# Fitting a nanobody to a receiver domain

How do you grip a surface that is both greasy and charged? This site, on a cyclic-phosphate processing Receiver domain-containing protein from Rikenellaceae, mixes hydrophobic helix faces with acidic and basic side chains. A binder has to cover the former without burying the latter unpartnered.

The target, possibly one domain of the full protein: MKTYKVLLDDYRNPEDVYYLTHDEVYLEQGWLVVRSFEELTANISGYYHRGAFPYLVSFDSAISTMHLSRDSGSVETFVEKTAVDCACWLAEYVAKYALELPEVRVHSSDDEAAKSILKVFDAFKEKK

The starting nanobody: QVQLVESGGGLVQPGGSLRLSCVDSRSIFSKSRKNWYRQAPGKERELVAALSWFGVTIYADSVKGRFTISRDNAKNTVYLQMRDLKPEDTAVYYCNLFNYLLDELGPWGQGTQVTVSS

The predicted pose of the binder on its target:
Amino acid sequence: MKTYKVLLDDYRNPEDVYYLTHDEVYLEQGWLVVRSFEELTANISGYYHRGAFPYLVSFDSAISTMHLSRDSGSVETFVEKTAVDCACWLAEYVAKYALELPEVRVHSSDDEAAKSILKVFDAFKEKK
Amino acid sequence: QVQLVESGGGLVQPGGSLRLSCVDSRSIFSKSRKNWYRQAPGKERELVAALSWFGVTIYADSVKGRFTISRDNAKNTVYLQMRDLKPEDTAVYYCNLFNYLLDELGPWGQGTQVTVSS
């Protein structure tokens, strides 16, 4: 199975994140950049269908997108989705297909937002 | 048939407290994001609080420190404890479940009115 890395960030590229973190992983090749919950879910699931799954996912804690979602009453409603929702989706996807959880990082400077994202994965590991 | 029912709204003075409840008997309750939304007259519906099925909470900035979301999976109930209520909190409050994998909201209930007198 081919493997790759995912950067979830609504405006930065990996080289920008290197400047922020000084972590040389962001200078490596093999990054897939996604800008929203919808891009994250479509790309990871799409690549999994083609036999590839990421080994590292790096989160921006400041992701917030409005998405038009279907409700069962036929009224379309915008749903705000955050980096925590992205983390929850990834954890649920890994559980559903019995996959190995990627290495998870948060490249935000906001410690409280980063803790919320990491708490999802701590809780996921605890339930296994 | 699945029916989502909100309750616990009412008229309160500024600084008062209310506890909203939402019952949804669908089998997916425990594995969904539980949400409270509110809608004031003439405004768009906004997310107030969310609780992931892993137990992580999200709050709108305007309610942080005053509102607490919680759940009881055995009763298929999500709660919103509201403290230090302000006139700006006046709205109809709705709960809803969001399924992460299907990217779908469940049906809306009729909501419960919260009015904070000024």

Every structure here, and the effect of every substitution, is computed rather than measured. Numbering runs sequentially along each chain, not by an antibody scheme. Each mutant is built on and compared with the baseline, the best design so far.

## F98A and D103N

Q: True or false: the F98A/D103N mutant and the baseline are predicted to bind about equally?

A: False; predicted binding is far worse, with no reliable pose. In the baseline, both CDR3 residues hold target K81: F98 lies against it and D103 forms a salt bridge. Removing ring and charge together plausibly releases that lysine.

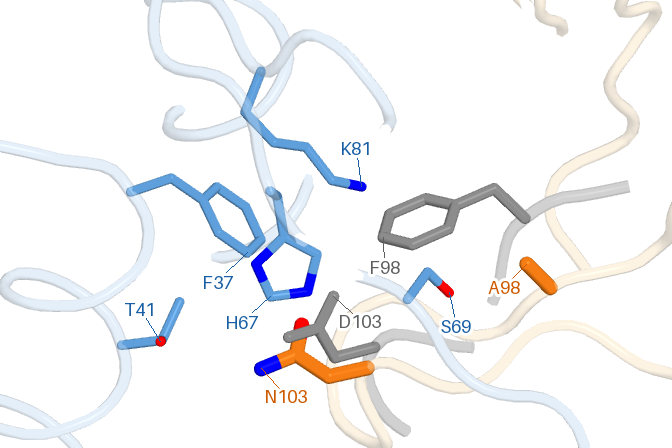
D103N and F98A near target F37, S69 and K81, with old side chains in gray, new ones in orange and target residues in blue. Throughout, dashed lines are the polar contacts of just the one model drawn; the description keeps to bonds found in a majority of the models.

## I58D, Y100P, L101H and D103N

Q: Is the I58D/Y100P/L101H/D103N mutant predicted to bind more strongly or more weakly?

A: Far more weakly, and the model cannot place it with confidence. Binder I58 had touched target V84, while Y100 and L101 covered the helix from D85 to K96. Proline removes a ring and constrains CDR3, but any of the substitutions could contribute.

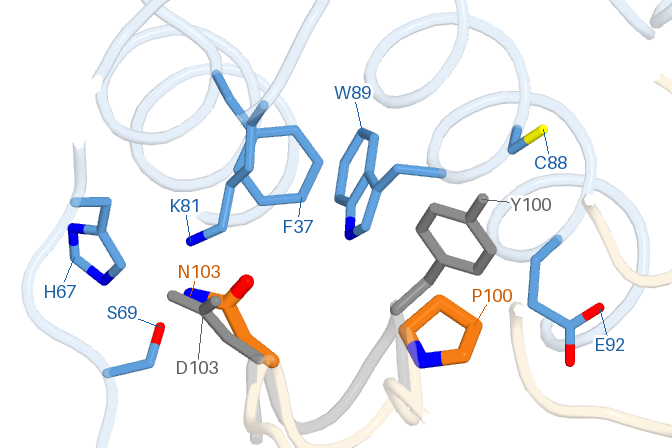
D103N and Y100P laid onto the baseline pose, near target K81, C88 and W89.

## I58F and L105Y

Q: Are I58F and L105Y likely to harm binding?

A: Yes, predicted binding is worse and the pose uncertain. I58 in CDR2 had rested on target V84, and L105 in CDR3 on the strand residues T77 and V79. Aromatic rings may be too bulky for one or both spots.

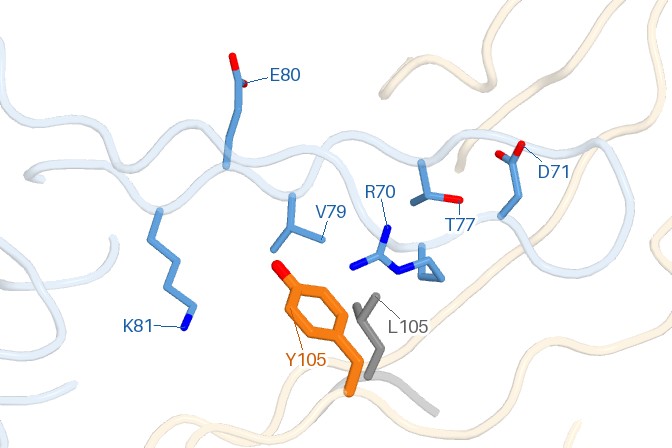
L105Y beside target R70, T77 and V79.

## F54Y and L105V

Q: Does the F54Y/L105V mutant retain, exceed or fall short of the baseline's predicted binding?

A: It exceeds it and becomes the baseline. In CDR2, Y54 keeps phenylalanine's contacts with target C88, A91, V120, A123 and F124 and adds a hydrogen bond to E92. V105 keeps V79 but loses T77 and a backbone hydrogen bond to R70, while binder F98 and D103 gain target F37. The hydroxyl is an appealing explanation, though its effect is not isolated.

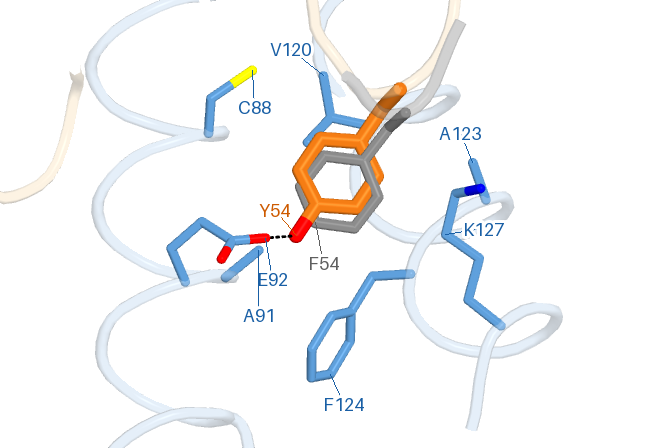
F54Y among target C88, A91, E92, V120 and F124.

## R33L, Y54E, V56A and L101T

Q: The R33L/Y54E/V56A/L101T mutant should bind about as well as the baseline: true or false?

A: False; it is predicted to be far worse and finds no dependable pose. R33 in CDR1 had paired with target D85, and V56 had touched V84, S116 and K119. Those side chains go, L101 shrinks, and a carboxylate replaces Y54 near acidic E92. Several insults probably add up.

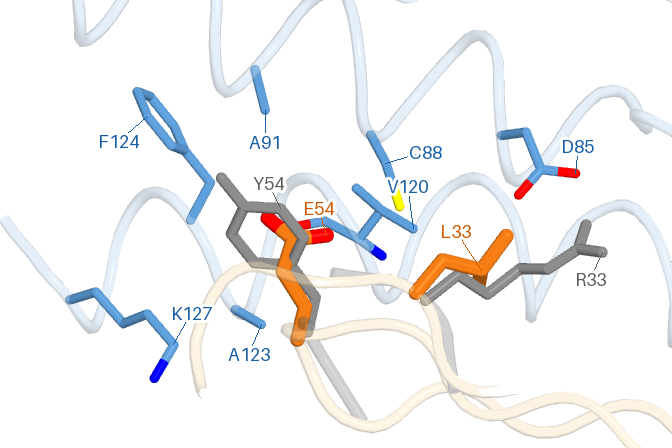
Y54E and R33L overlaid on the baseline pose, with target D85, C88 and F124.

## Y54G and D103A

Q: Which better describes the Y54G/D103A prediction: a stronger binder or a weaker one?

A: Neither; it comes out about equal, and the baseline stays. G54 only grazes target K119 and A123, and A103 loses the K81 salt bridge. Compensation may explain this: binder W53 now lies against target C88 and F124, and framework R45 pairs with target D71. Removing D103 also ends a likely repulsion from target E38.

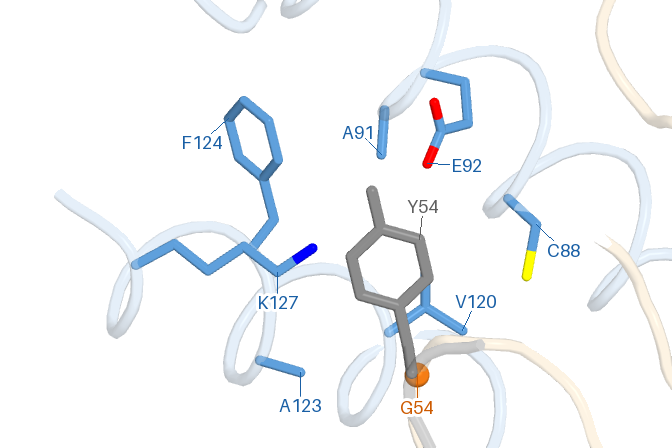
Y54G beside target C88, A123 and F124.

## R33E and L101F

Q: Would you expect R33E and L101F to hurt binding?

A: Yes, the prediction is far worse, without a settled pose. Binder R33 had bonded to target D85 and the backbone of E80, so glutamate probably turns attraction into repulsion. Phenylalanine may also crowd L101's place against target E92, Y93 and K96.

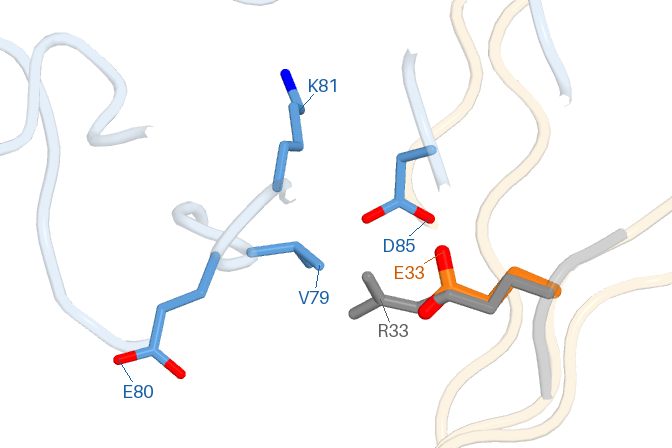
R33E placed on the baseline pose, near target E80, K81 and D85.

## G55S and Y100F

Q: Will the G55S/Y100F mutant match, beat or trail the baseline in predicted binding?

A: It trails badly, and its placement is unreliable. Binder G55 had only brushed target K119, and Y100 lay on D85, C88 and W89, contacts phenylalanine could seemingly keep. The contacts leave this unexplained; the hydroxyl or glycine's backbone freedom may matter.

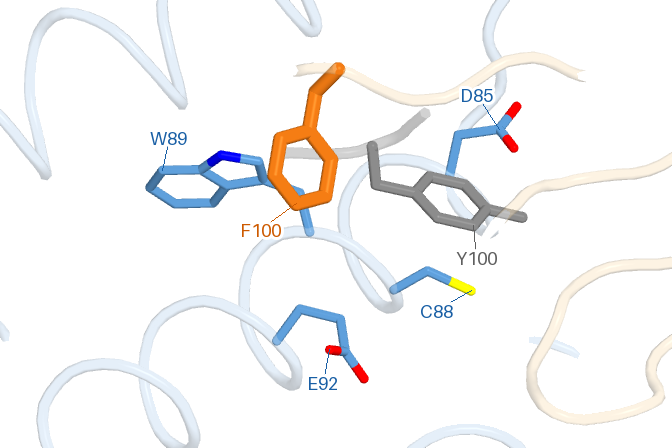
Y100F superposed on the baseline pose, with target D85, C88 and W89.

## Y54W and D103V

Q: True or false: Y54W with D103V leaves predicted binding about the same?

A: False; it is far worse, with no trustworthy pose. Tryptophan may not fit Y54's seat between the target helices, and branched valine may sit poorly at 103. Losing the bonds to target E92 and K81 seems insufficient alone, since Y54G/D103A tolerates that.

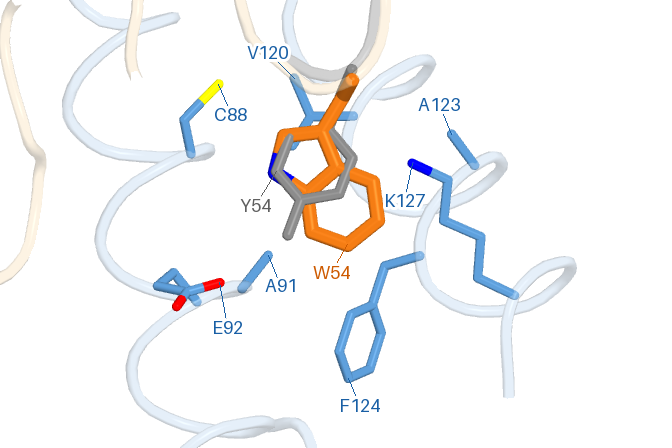
Y54W among target C88, E92, V120 and F124.

## S52N, I58S, L102T and E104R

Q: Stronger or weaker: what is predicted for S52N/I58S/L102T/E104R?

A: Stronger, and all four carry forward. In CDR2, N52 settles against target C88, which serine hardly reached. Positions 58, 102 and 104 make little or no steady contact before or after. Target F37 trades binder F98 and D103 for Y100. Closer packing may help, but no single substitution can take credit.

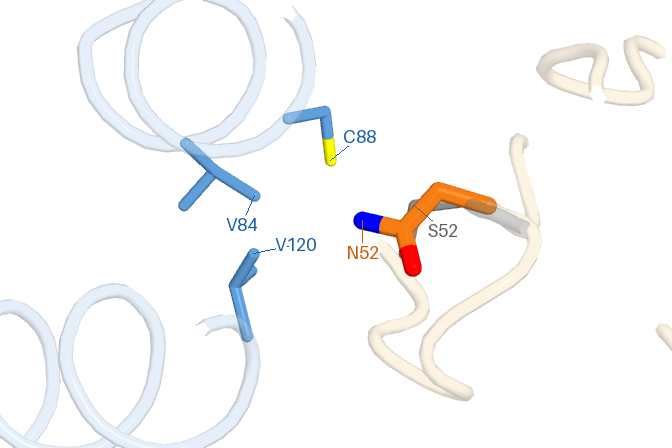
S52N near target V84, C88 and V120.

## R33N and Y54I

Q: Is the R33N/Y54I pair likely to be harmful?

A: Yes, predicted binding falls sharply and no clear pose emerges. Asparagine lacks the reach and charge R33 used for target D85 and E80. Isoleucine cannot reproduce Y54's flat ring or its hydrogen bond to target E92. Either loss could matter.

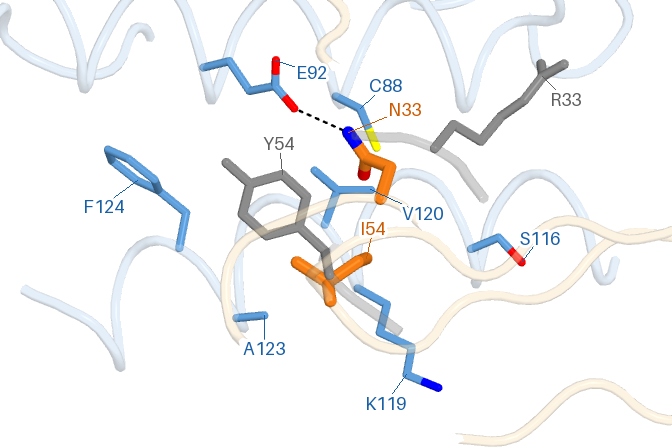
Y54I and R33N, with target C88, E92, V120 and F124.

## L101Y and G106S

Q: Does the L101Y/G106S mutant retain, exceed or fall short of the baseline's modelled binding?

A: It falls far short, with an uncertain pose. Binder L101 had nestled against target E92, Y93 and K96, whereas G106 only skimmed D71. The larger ring at 101 is a plausible culprit, though serine is not cleared.

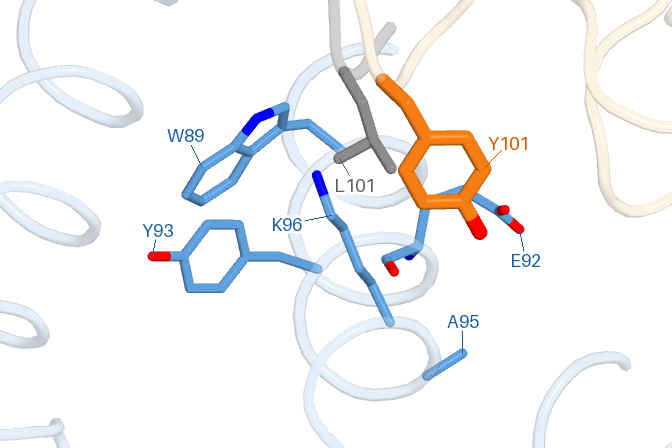
L101Y laid onto the baseline pose, beside target E92, Y93 and K96.

## Y100F and L101V

Q: The Y100F/L101V mutant should bind about as well as the baseline: true or false?

A: False; the prediction is far worse and offers no reliable pose. In this baseline Y100 hydrogen-bonds to target D85, which phenylalanine's ring cannot do. Valine may also be too short to cover target Y93 and K96 as leucine does.

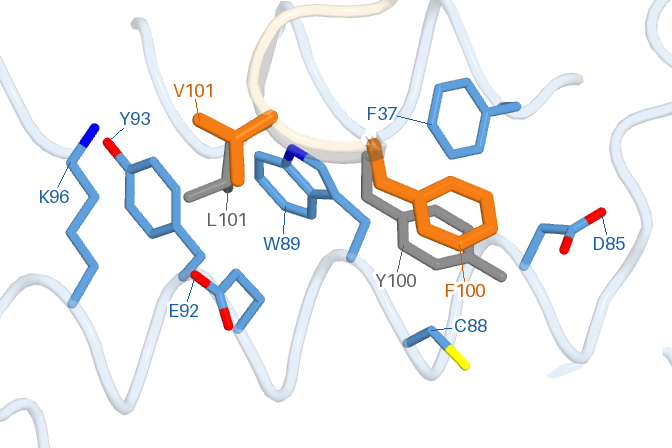
Y100F and L101V with target D85, W89, Y93 and K96.

## S32G and G106T

Q: Is S32G/G106T expected to be a stronger binder or a weaker one?

A: A stronger one, and it becomes the baseline. Position 32 in CDR1 has no steady target contact either way, and T106 skims target D71 just as glycine did. Binder framework Y37 even loses target T77. Contacts do not explain the gain; loop shape might.

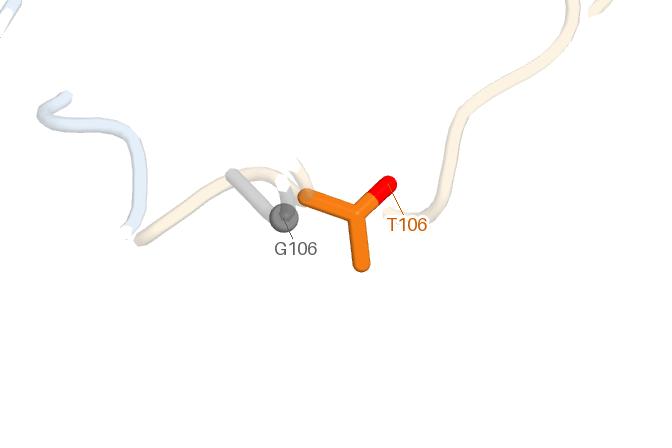
G106T, with no target residue close enough to be drawn.

## F98K and T106S

Q: Are F98K and T106S likely to damage binding?

A: Yes, predicted binding is far worse, and the pose is in doubt. Binder F98 had covered target V79 and K81, so lysine probably trades nonpolar packing for repulsion from K81. T106 had only marginal contact with target D71.

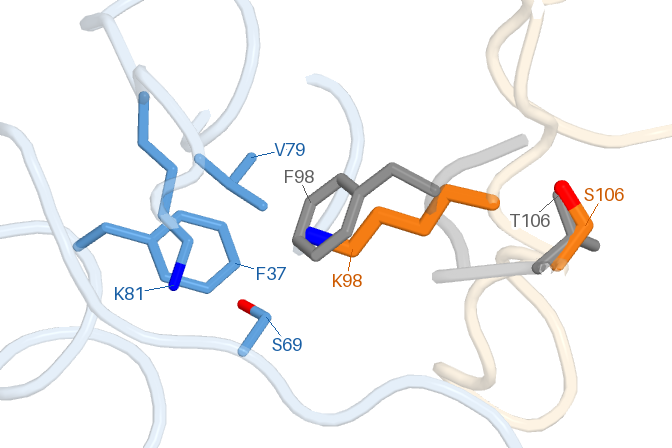
F98K and T106S overlaid on the baseline pose, near target F37, V79 and K81.

## W53P and T57D

Q: Will W53P/T57D match, beat or trail the baseline's predicted binding?

A: It beats it, and both substitutions stay. P53 gives up tryptophan's contact with target K127, and position 57 has no steady contact before or after. Over in CDR3, V105 gains target S69 and R70. Proline may stiffen CDR2 usefully, but that is an inference.

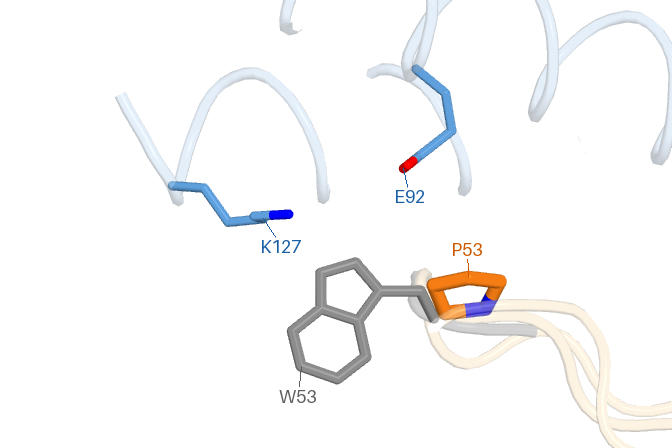
W53P near target E92 and K127.

## What this target wants

The W53P/T57D mutant is the best design overall, with a confidently modelled interface and far better predicted binding than the start. It carries S32G, S52N, W53P, F54Y, T57D, I58S, L102T, E104R, L105V and G106T.

Its sequence: QVQLVESGGGLVQPGGSLRLSCVDSRSIFSKGRKNWYRQAPGKERELVAALNPYGVDSYADSVKGRFTISRDNAKNTVYLQMRDLKPEDTAVYYCNLFNYLTDRVTPWGQGTQVTVSS

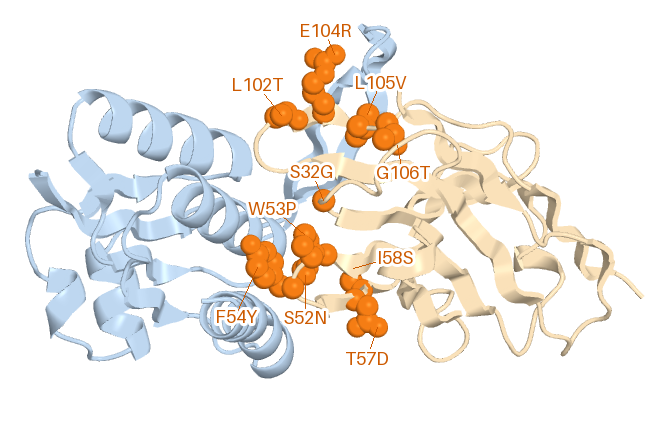
The final complex, with the target pale blue, the binder pale orange and side chains that differ from the start as orange spheres.

The predictions favor a long cation at binder position 33 for target D85, and a CDR3 core of F98 on target V79 and K81, Y100 on D85, C88 and W89, and L101 against E92, Y93 and K96. Every mutant altering these binder residues fares far worse, although each carries other substitutions too.

In CDR2, they favor tyrosine at 54, covering the hydrophobic patch around target V120 and F124 while reaching E92, flanked by compact N52, G55 and V56. Along the target's strands, binder D103 pairs with K81, small V105 lies against S69 to D71, and framework W108 holds T77. Y54 and D103 are not indispensable, since removing both is tolerated with W53 present.

The predictions argue against acids at binder positions 33 and 54, a cation at 98, loss of the hydroxyl at 100, and larger rings at 54, 101 or 105. They favor keeping the core intact and exploring nearby loop positions that make little contact themselves.